A binder for this site on a LysM domain protein from Bacillota has to solve a mixed chemical problem: short strands and loops place hydrophobic side chains among charges of both signs and backbone groups that need hydrogen-bond partners. The binder examined here is an 80-residue minibinder. All structures and binding outcomes are computed predictions, and none has been measured experimentally.

Target sequence: MTNLRFKEYVFRHNPARLKVSRCQKVSRSCCYGVGEHLQLLGNGLTVVEGEGELFGVDALEQFCALQKLAGQGAGLLSGAGLEPMQAVLEEVEMVGVGGQELVEYRVRFVEERKAKGWS

Starting binder, the initial lead: MSARRVRRIARRYFPAGNVRVNARYAYVSVDFPRPVRNPEFEGAPDIFWDEDFRRYIIDYRLVRSARRLRRLLRALARAA

Here is the predicted structure of the unmutated complex.
């Protein structure tokens, strides 16, 4: 399993937890004489959430580099067994610090999809 | 660049079985036996080695020009 990467940023250690989720958006309607049916409004976006620790004398610098990417728009998220996808780093959170050489973090990546039907 | 143009350019350097274009996520993948040592790839945001699938990934939204895309592909082809 390779290290997680987002654009030029490579996690030196993969997140201890990595959650991939997606929900489908539907509407429910009842038509008189036809019965109930579901209309698919479109697939929800893939969300990748990670939490873990950054290690080393430069742990805070690692976090700051990650935080800087959160302000820069979409890029490819890949590694850790994931097929590459375009994603936005939606959230970067410092959960805690353990001395000078440990930063606990959470990240949330959201798929960037070209909107179909918005034009 | 459109996926069609990117695919046309990539097919000049690699057979169809070795190169694929993902239009949904705007990348080219090139199957490769091993990573290539090339200073131009180091730290670059638009090309990287994907060890899990043993391939190079080129983000052609970030490449931004056909000239750069050809240069990256040519560098890979010379190392093949």
């Amino acid at each position: 399993m390779t290290n997680l990467r987002f654009k030029e940023y490579v996690f030196r250690h993969n997140p201890a937890r990595l959650k991939v989720s997606r929900c489908q958006k539907v509407s429910r309607s009842c038509c008189y004489g036809v019965g109930e049916h579901l209309q698919l409004l479109g697939n929800g976006l893939t969300v990748v959430e990670g939490e873990g620790e950054l290690f080393g004398v430069d742990a805070l610098e690692q976090f700051c580099a990650l935080q800087k990417l959160a302000g820069q728009g979409a890029g490819l998220l890949s590694g850790a067994g994931l097929e590459p996808m375009q994603a936005v780093l939606e959230e970067v959170e410092m959960v805690g610090v353990g001395g000078q050489e440990l930063v606990e973090y959470r990240v949330r990546f959201v798929e960037e999809r070209k909107a179909k039907g918005w034009s | 660049m459109s996926a069609r143009r990117v695919r046309r350019i990539a097919r000049r350097y690699f057979p169809a079985g070795n190169v694929r274009v993902n239009a949904r996520y705007a990348y080219v993948s090139v199957d490769f036996p091993r990573p290539v040592r090339n200073p131009e790839f180091e730290g670059a945001p638009d090309i990287f080695w994907d060890e899990d699938f043993r391939r190079y990934i080129i983000d052609y939204r970030l490449v931004r020009s056909a000239r750069r895309l050809r240069r990256l592909l040519r560098a890979l082809a010379r190392a093949a």

## Variant 1: position 26

Phenylalanine goes in place of binder Ala26, a strand residue that grazes target Gln86. With this mutation, the binder may well bind just as before, and the lead is unchanged. The ring rests on target Gln86 and Lys114, but covering these flexible polar side chains apparently earns little.

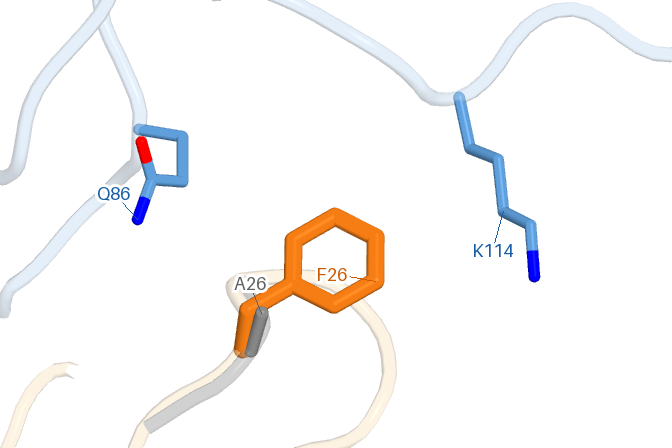
Phenylalanine (orange) in place of binder Ala26 (gray), with target Gln86 and Lys114 (blue). Only one of the repeated predictions is pictured each time, with dashes for its possible hydrogen bonds; the text goes by what most predictions agree on, which may be fewer bonds.

## Variant 2: position 49

Tyrosine goes in place of binder Trp49, a strand residue without steady target contact. Engineered into the current lead, the mutation is predicted to tighten binding greatly, and it is carried forward. Tyr49 only brushes target Thr2, but binder Asp50 and the Glu51 backbone gain hydrogen bonds to that threonine. Binder Asp52 loses one to it, and Ile57 eases off target Pro84. The benefit may be indirect, through repositioning of the neighbouring residues.

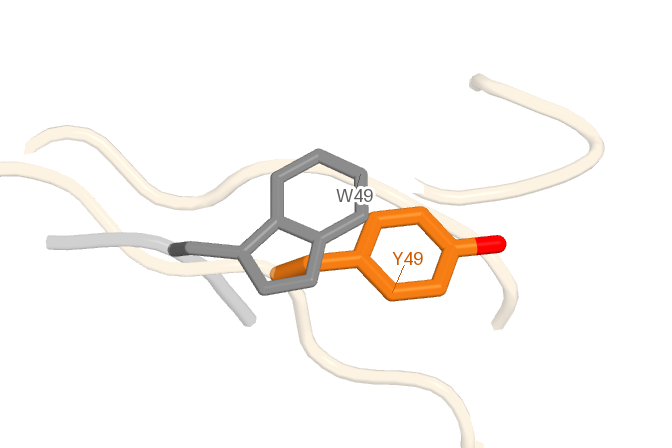
Tyrosine in place of binder Trp49, with no target residue near enough to draw.

## Variant 3: position 27

Alanine goes in place of binder Tyr27, which lies against target Leu76 and Pro84. The likely effect is that binding gets much weaker. No reliable pose emerges, plausibly because a methyl group cannot cover this hydrophobic patch as the ring does.

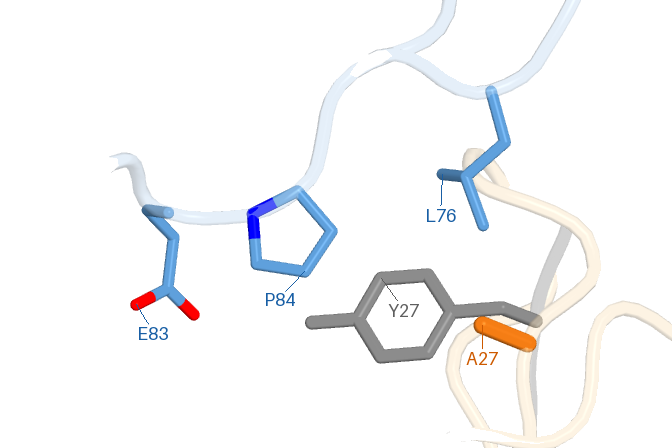
Alanine in place of binder Tyr27, with target Leu76, Glu83 and Pro84.

## Variant 4: position 48

Alanine goes in place of binder Phe48, a strand residue resting on target Arg5. Versus the current lead, this variant is probably much the weaker binder. Ala48 scarcely reaches the arginine, and binder Phe53 leaves target Glu83. A new backbone hydrogen bond from binder Ile47 to Arg5 seems a poor substitute for an aromatic face against that long cationic side chain.

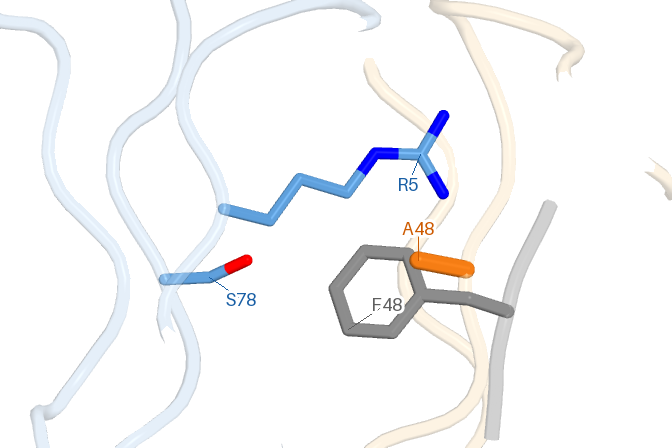
Alanine in place of binder Phe48, with target Arg5 and Ser78.

## Variant 5: position 50

Tyrosine goes in place of binder Asp50, which hydrogen-bonds to target Thr2. For binding, the mutation is predicted to be strongly detrimental. The model cannot place the binder with confidence, perhaps because a bulky ring cannot reproduce the short polar link.

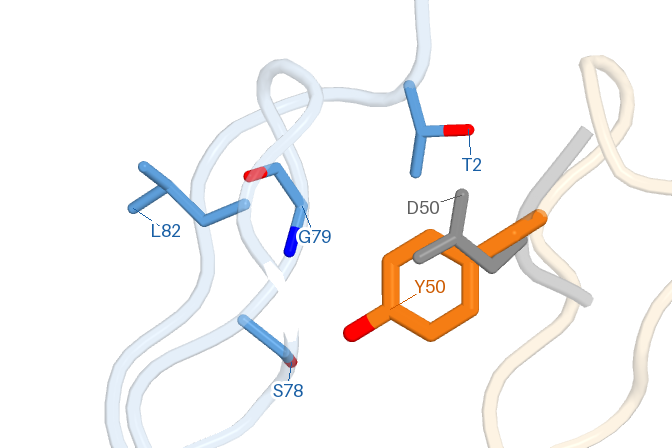
Tyrosine in place of binder Asp50, laid onto the earlier design's pose, with target Thr2, Ser78, Gly79 and Leu82.

## Variant 6: position 52

Glycine goes in place of binder Asp52, a loop residue that touches target Met1 and Gly81 and hydrogen-bonds to the backbone of Thr2 and Gly81. With glycine here, the binder may well bind far less avidly. Its pose becomes uncertain, suggesting that the aspartate's bridge between two target segments helps anchor it.

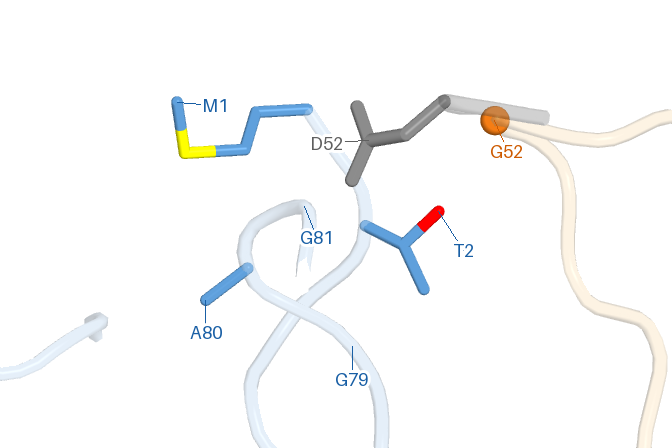
Glycine in place of binder Asp52, with target Met1, Thr2 and Gly79 to Gly81.

## Variant 7: positions 51 and 52

Phenylalanine goes in place of binder Glu51, whose backbone hydrogen-bonds to target Thr2, and serine in place of the bridging Asp52. Engineered into the current lead, the pair is expected to loosen binding severely. Phe51 keeps the backbone bond, while Ser52 only skims target Thr2 and Gly81. The broken bridge is a plausible cause, although the two mutations cannot be separated.

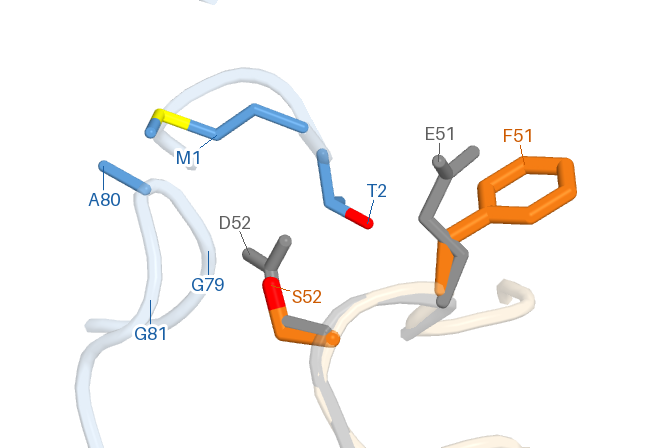
Phenylalanine and serine in place of binder Glu51 and Asp52, with target Met1, Thr2 and Gly79 to Gly81.

## Variant 8: position 59

Isoleucine goes in place of binder Asp59, a strand residue lying against target Leu76. The likely effect is that binding gets far weaker. No dependable pose is found. Isoleucine looks a natural partner for leucine, but the position may need polarity, since aspartate hydrogen-bonds to target Gln86 in the starting design.

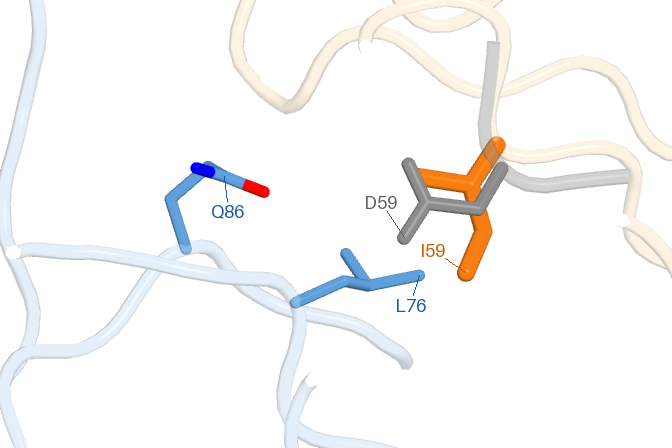
Isoleucine in place of binder Asp59, with target Leu76 and Gln86.

## Variant 9: positions 24 and 59

Isoleucine goes in place of binder Arg24, a loop residue that forms a salt bridge with target Glu111 and lies against the like-charged Arg113. Leucine also goes in place of Asp59, beside target Leu76. Versus the current lead, this variant is probably by far the weaker binder. Its placement is unresolved. A hydrophobic residue at 59 may again be responsible, but neither mutation is isolated.

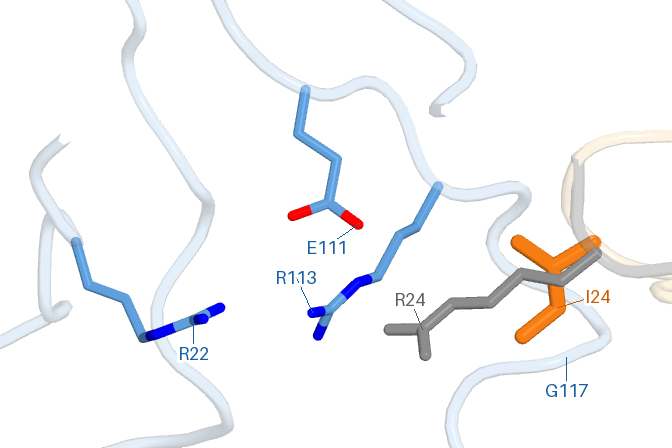
Isoleucine in place of binder Arg24, with target Arg22, Glu111, Arg113 and Gly117.

## Variant 10: position 29

Alanine goes in place of binder Ser29, a strand residue with no persistent target contact. For binding, the mutation is predicted to be beneficial, and the variant becomes the current lead. Ala29 makes no steady contact either, so the contacts do not explain the gain.

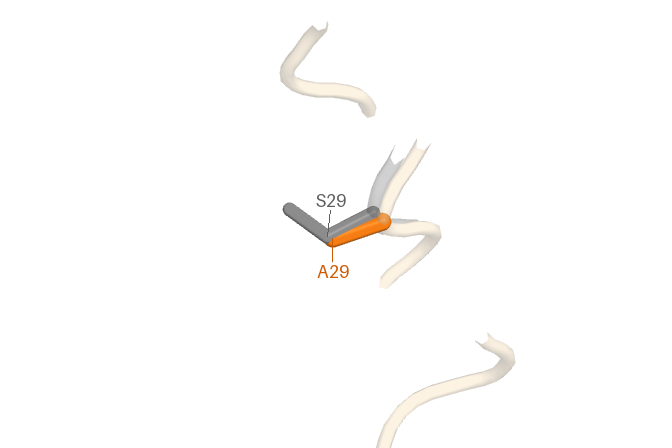
Alanine in place of binder Ser29, with no target residue within drawing range.

## Variant 11: positions 51 and 62

Isoleucine goes in place of binder Glu51, now nestled against target Met1 and Thr2 and hydrogen-bonded to their backbone. Tyrosine also goes in place of Leu62, a loop residue touching target Lys7. With both, the binder may well bind much less avidly. Ile51 retains only its backbone bond to Thr2, and Tyr62 just reaches target Glu8. Binder Ile57 regains target Pro84, but Phe48 leaves target Thr2 and Arg61 leaves target Gln86. Lost contacts from either mutation could account for the result.

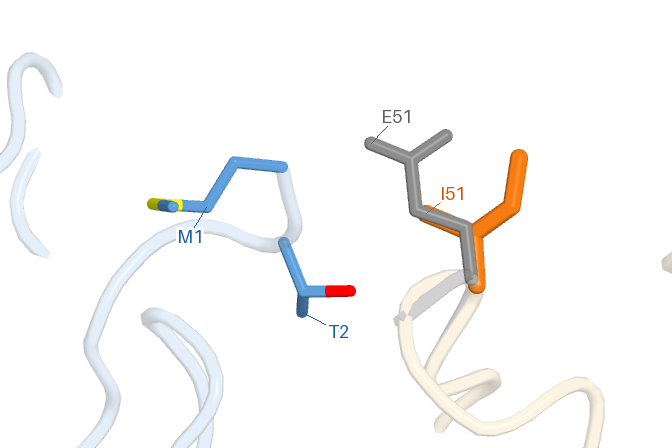
Isoleucine in place of binder Glu51, with target Met1 and Thr2.

## Variant 12: position 52

Glutamate goes in place of binder Asp52, the link between the backbones of target Thr2 and Gly81. Engineered into the current lead, the mutation is predicted to loosen binding sharply. Glu52 still hydrogen-bonds to both residues, but no longer to the Thr2 backbone. Binder Phe48 and Asp50 lose their hold on Thr2, and Glu51 loses its bond to target Met1. Farther off, binder Asp59 gains a bond to target Gln86, and Arg24 nears the like-charged target Arg22. With charge conserved, one extra methylene seems enough to disturb the network.

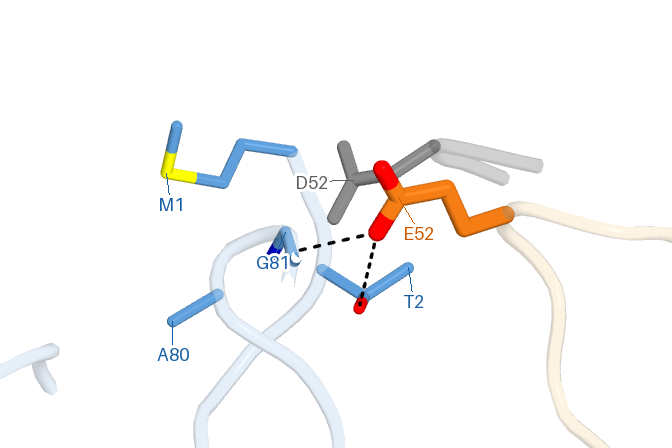
Glutamate in place of binder Asp52, with target Met1, Thr2, Ala80 and Gly81.

## Variant 13: positions 14 and 24

Leucine goes in place of binder Phe14, a loop residue without steady target contact, and glutamate in place of Arg24, the salt-bridge partner of target Glu111. The likely effect is that binding gets stronger, and both mutations join the current lead. Leu14 stays clear of the target, Glu24 sits near the like-charged Glu111, and binder Arg61 loses its salt bridge to target Glu112. These contacts do not explain the improvement. Nearby target Arg113 might favor an acid, but neither mutation can be credited alone.

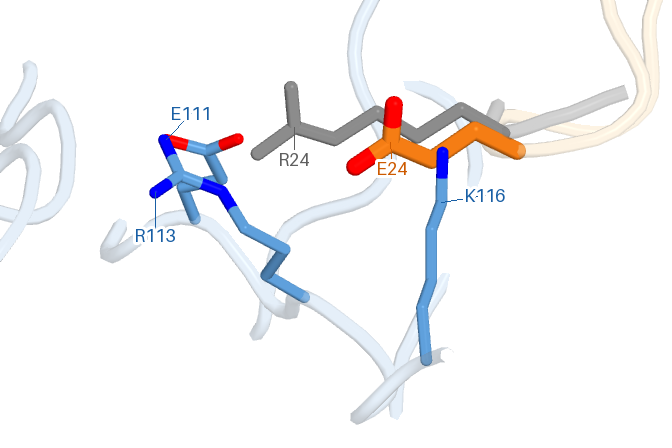
Glutamate in place of binder Arg24, with target Glu111, Arg113 and Lys116.

## Variant 14: positions 24 and 59

Arginine returns in place of binder Glu24, near target Glu111, and alanine goes in place of Asp59, against target Leu76. Versus the current lead, this variant is probably a far weaker binder. Arg24 restores the salt bridge but approaches target Arg113, while Ala59 hardly meets Leu76. Binder Phe48 and Arg61 lose contact with target Ser78 and Gln86, respectively. Since earlier leads tolerate Arg24, losing Asp59 is the likelier cause, though this is unproven.

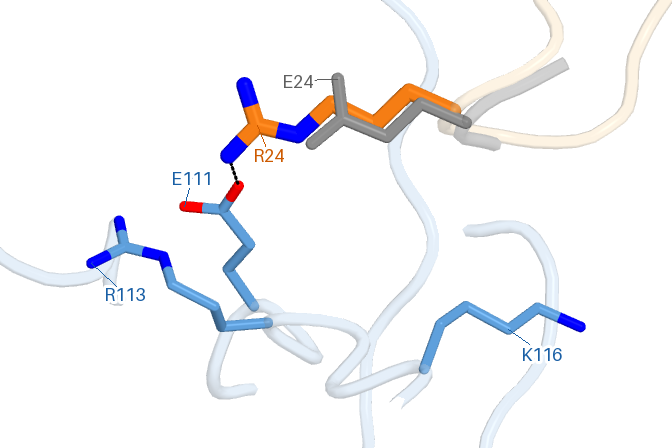
Arginine in place of binder Glu24, with target Glu111, Arg113 and Lys116.

## Variant 15: position 57

Valine goes in place of binder Ile57, a strand residue lightly touching target Leu76 and Pro84. For binding, the mutation is predicted to be detrimental. Val57 keeps the same faint contacts, so they offer no clear explanation, although the smaller side chain may fill the space less well.

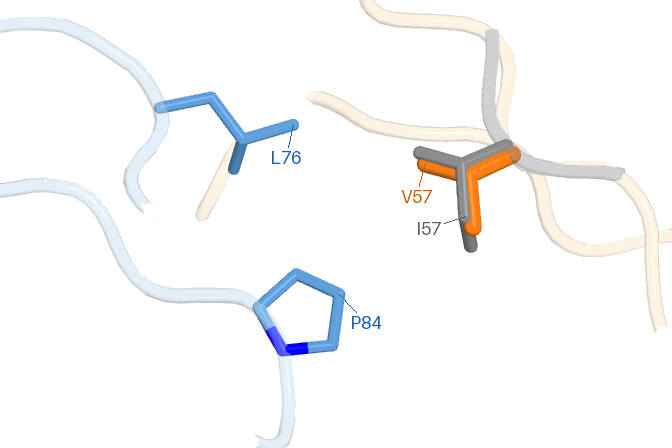
Valine in place of binder Ile57, with target Leu76 and Pro84.

## Variant 16: position 50

Arginine goes in place of binder Asp50, the hydrogen-bond partner of target Thr2. With arginine here, the binder may well bind far less avidly. As with tyrosine, no convincing pose forms, which suggests that the position needs a compact hydrogen-bond acceptor.

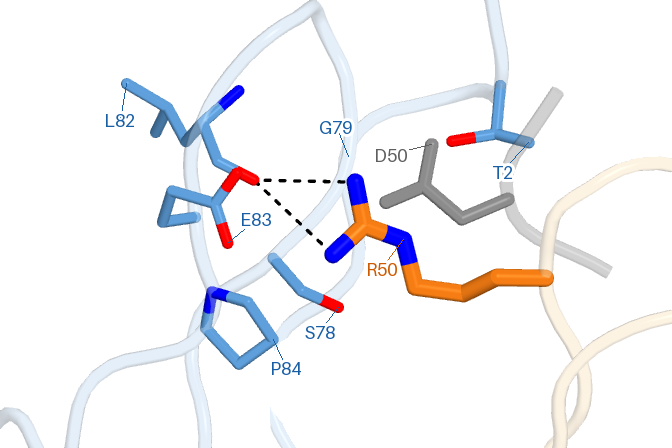
Arginine in place of binder Asp50, with target Thr2, Ser78, Gly79 and Leu82 to Pro84.

## What the target asks of a binder

The best design is variant 13, which carries Leu14, Glu24, Ala29 and Tyr49. It has a confidently modelled interface and is predicted to bind far better than the starting design.

Final sequence: MSARRVRRIARRYLPAGNVRVNAEYAYVAVDFPRPVRNPEFEGAPDIFYDEDFRRYIIDYRLVRSARRLRRLLRALARAA

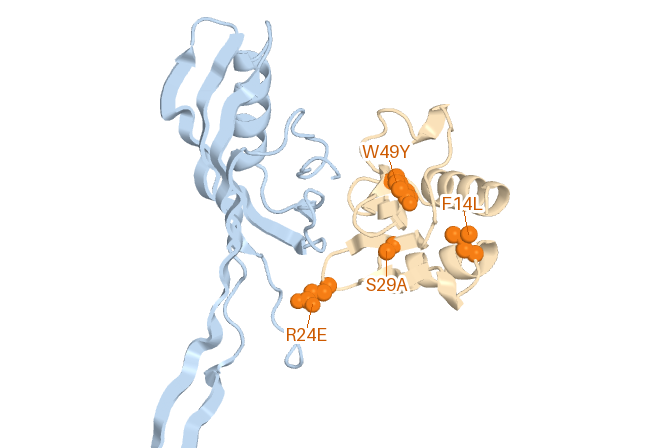
The final complex, with the target pale blue, the binder pale orange and side chains that differ from the start as orange spheres.

The predictions favor short acidic side chains at binder positions 50 and 52, with Asp50 bonding to target Thr2 and Asp52 joining the backbones of Thr2 and Gly81. They favor aromatic rings at 27, over target Leu76 and Pro84, and at 48, against target Arg5. Aspartate is preferred at 59 and isoleucine at 57. Binder Glu51 and Leu62 appear worth keeping, though both are tested only in paired mutations. Binder Tyr25, on target Met85, Gln86 and Glu111, and Phe53 and Arg55, at target Glu83, also support the modelled interface but are never varied.

The predictions disfavor trimming the rings at 27 and 48, enlarging Asp50, shortening or lengthening Asp52, and making position 59 hydrophobic. A salt bridge to target Glu111 appears dispensable, and added bulk at 26 brings no predicted benefit. The computed gains come from keeping the anchoring residues intact and adjusting positions around them, including some that scarcely meet the target.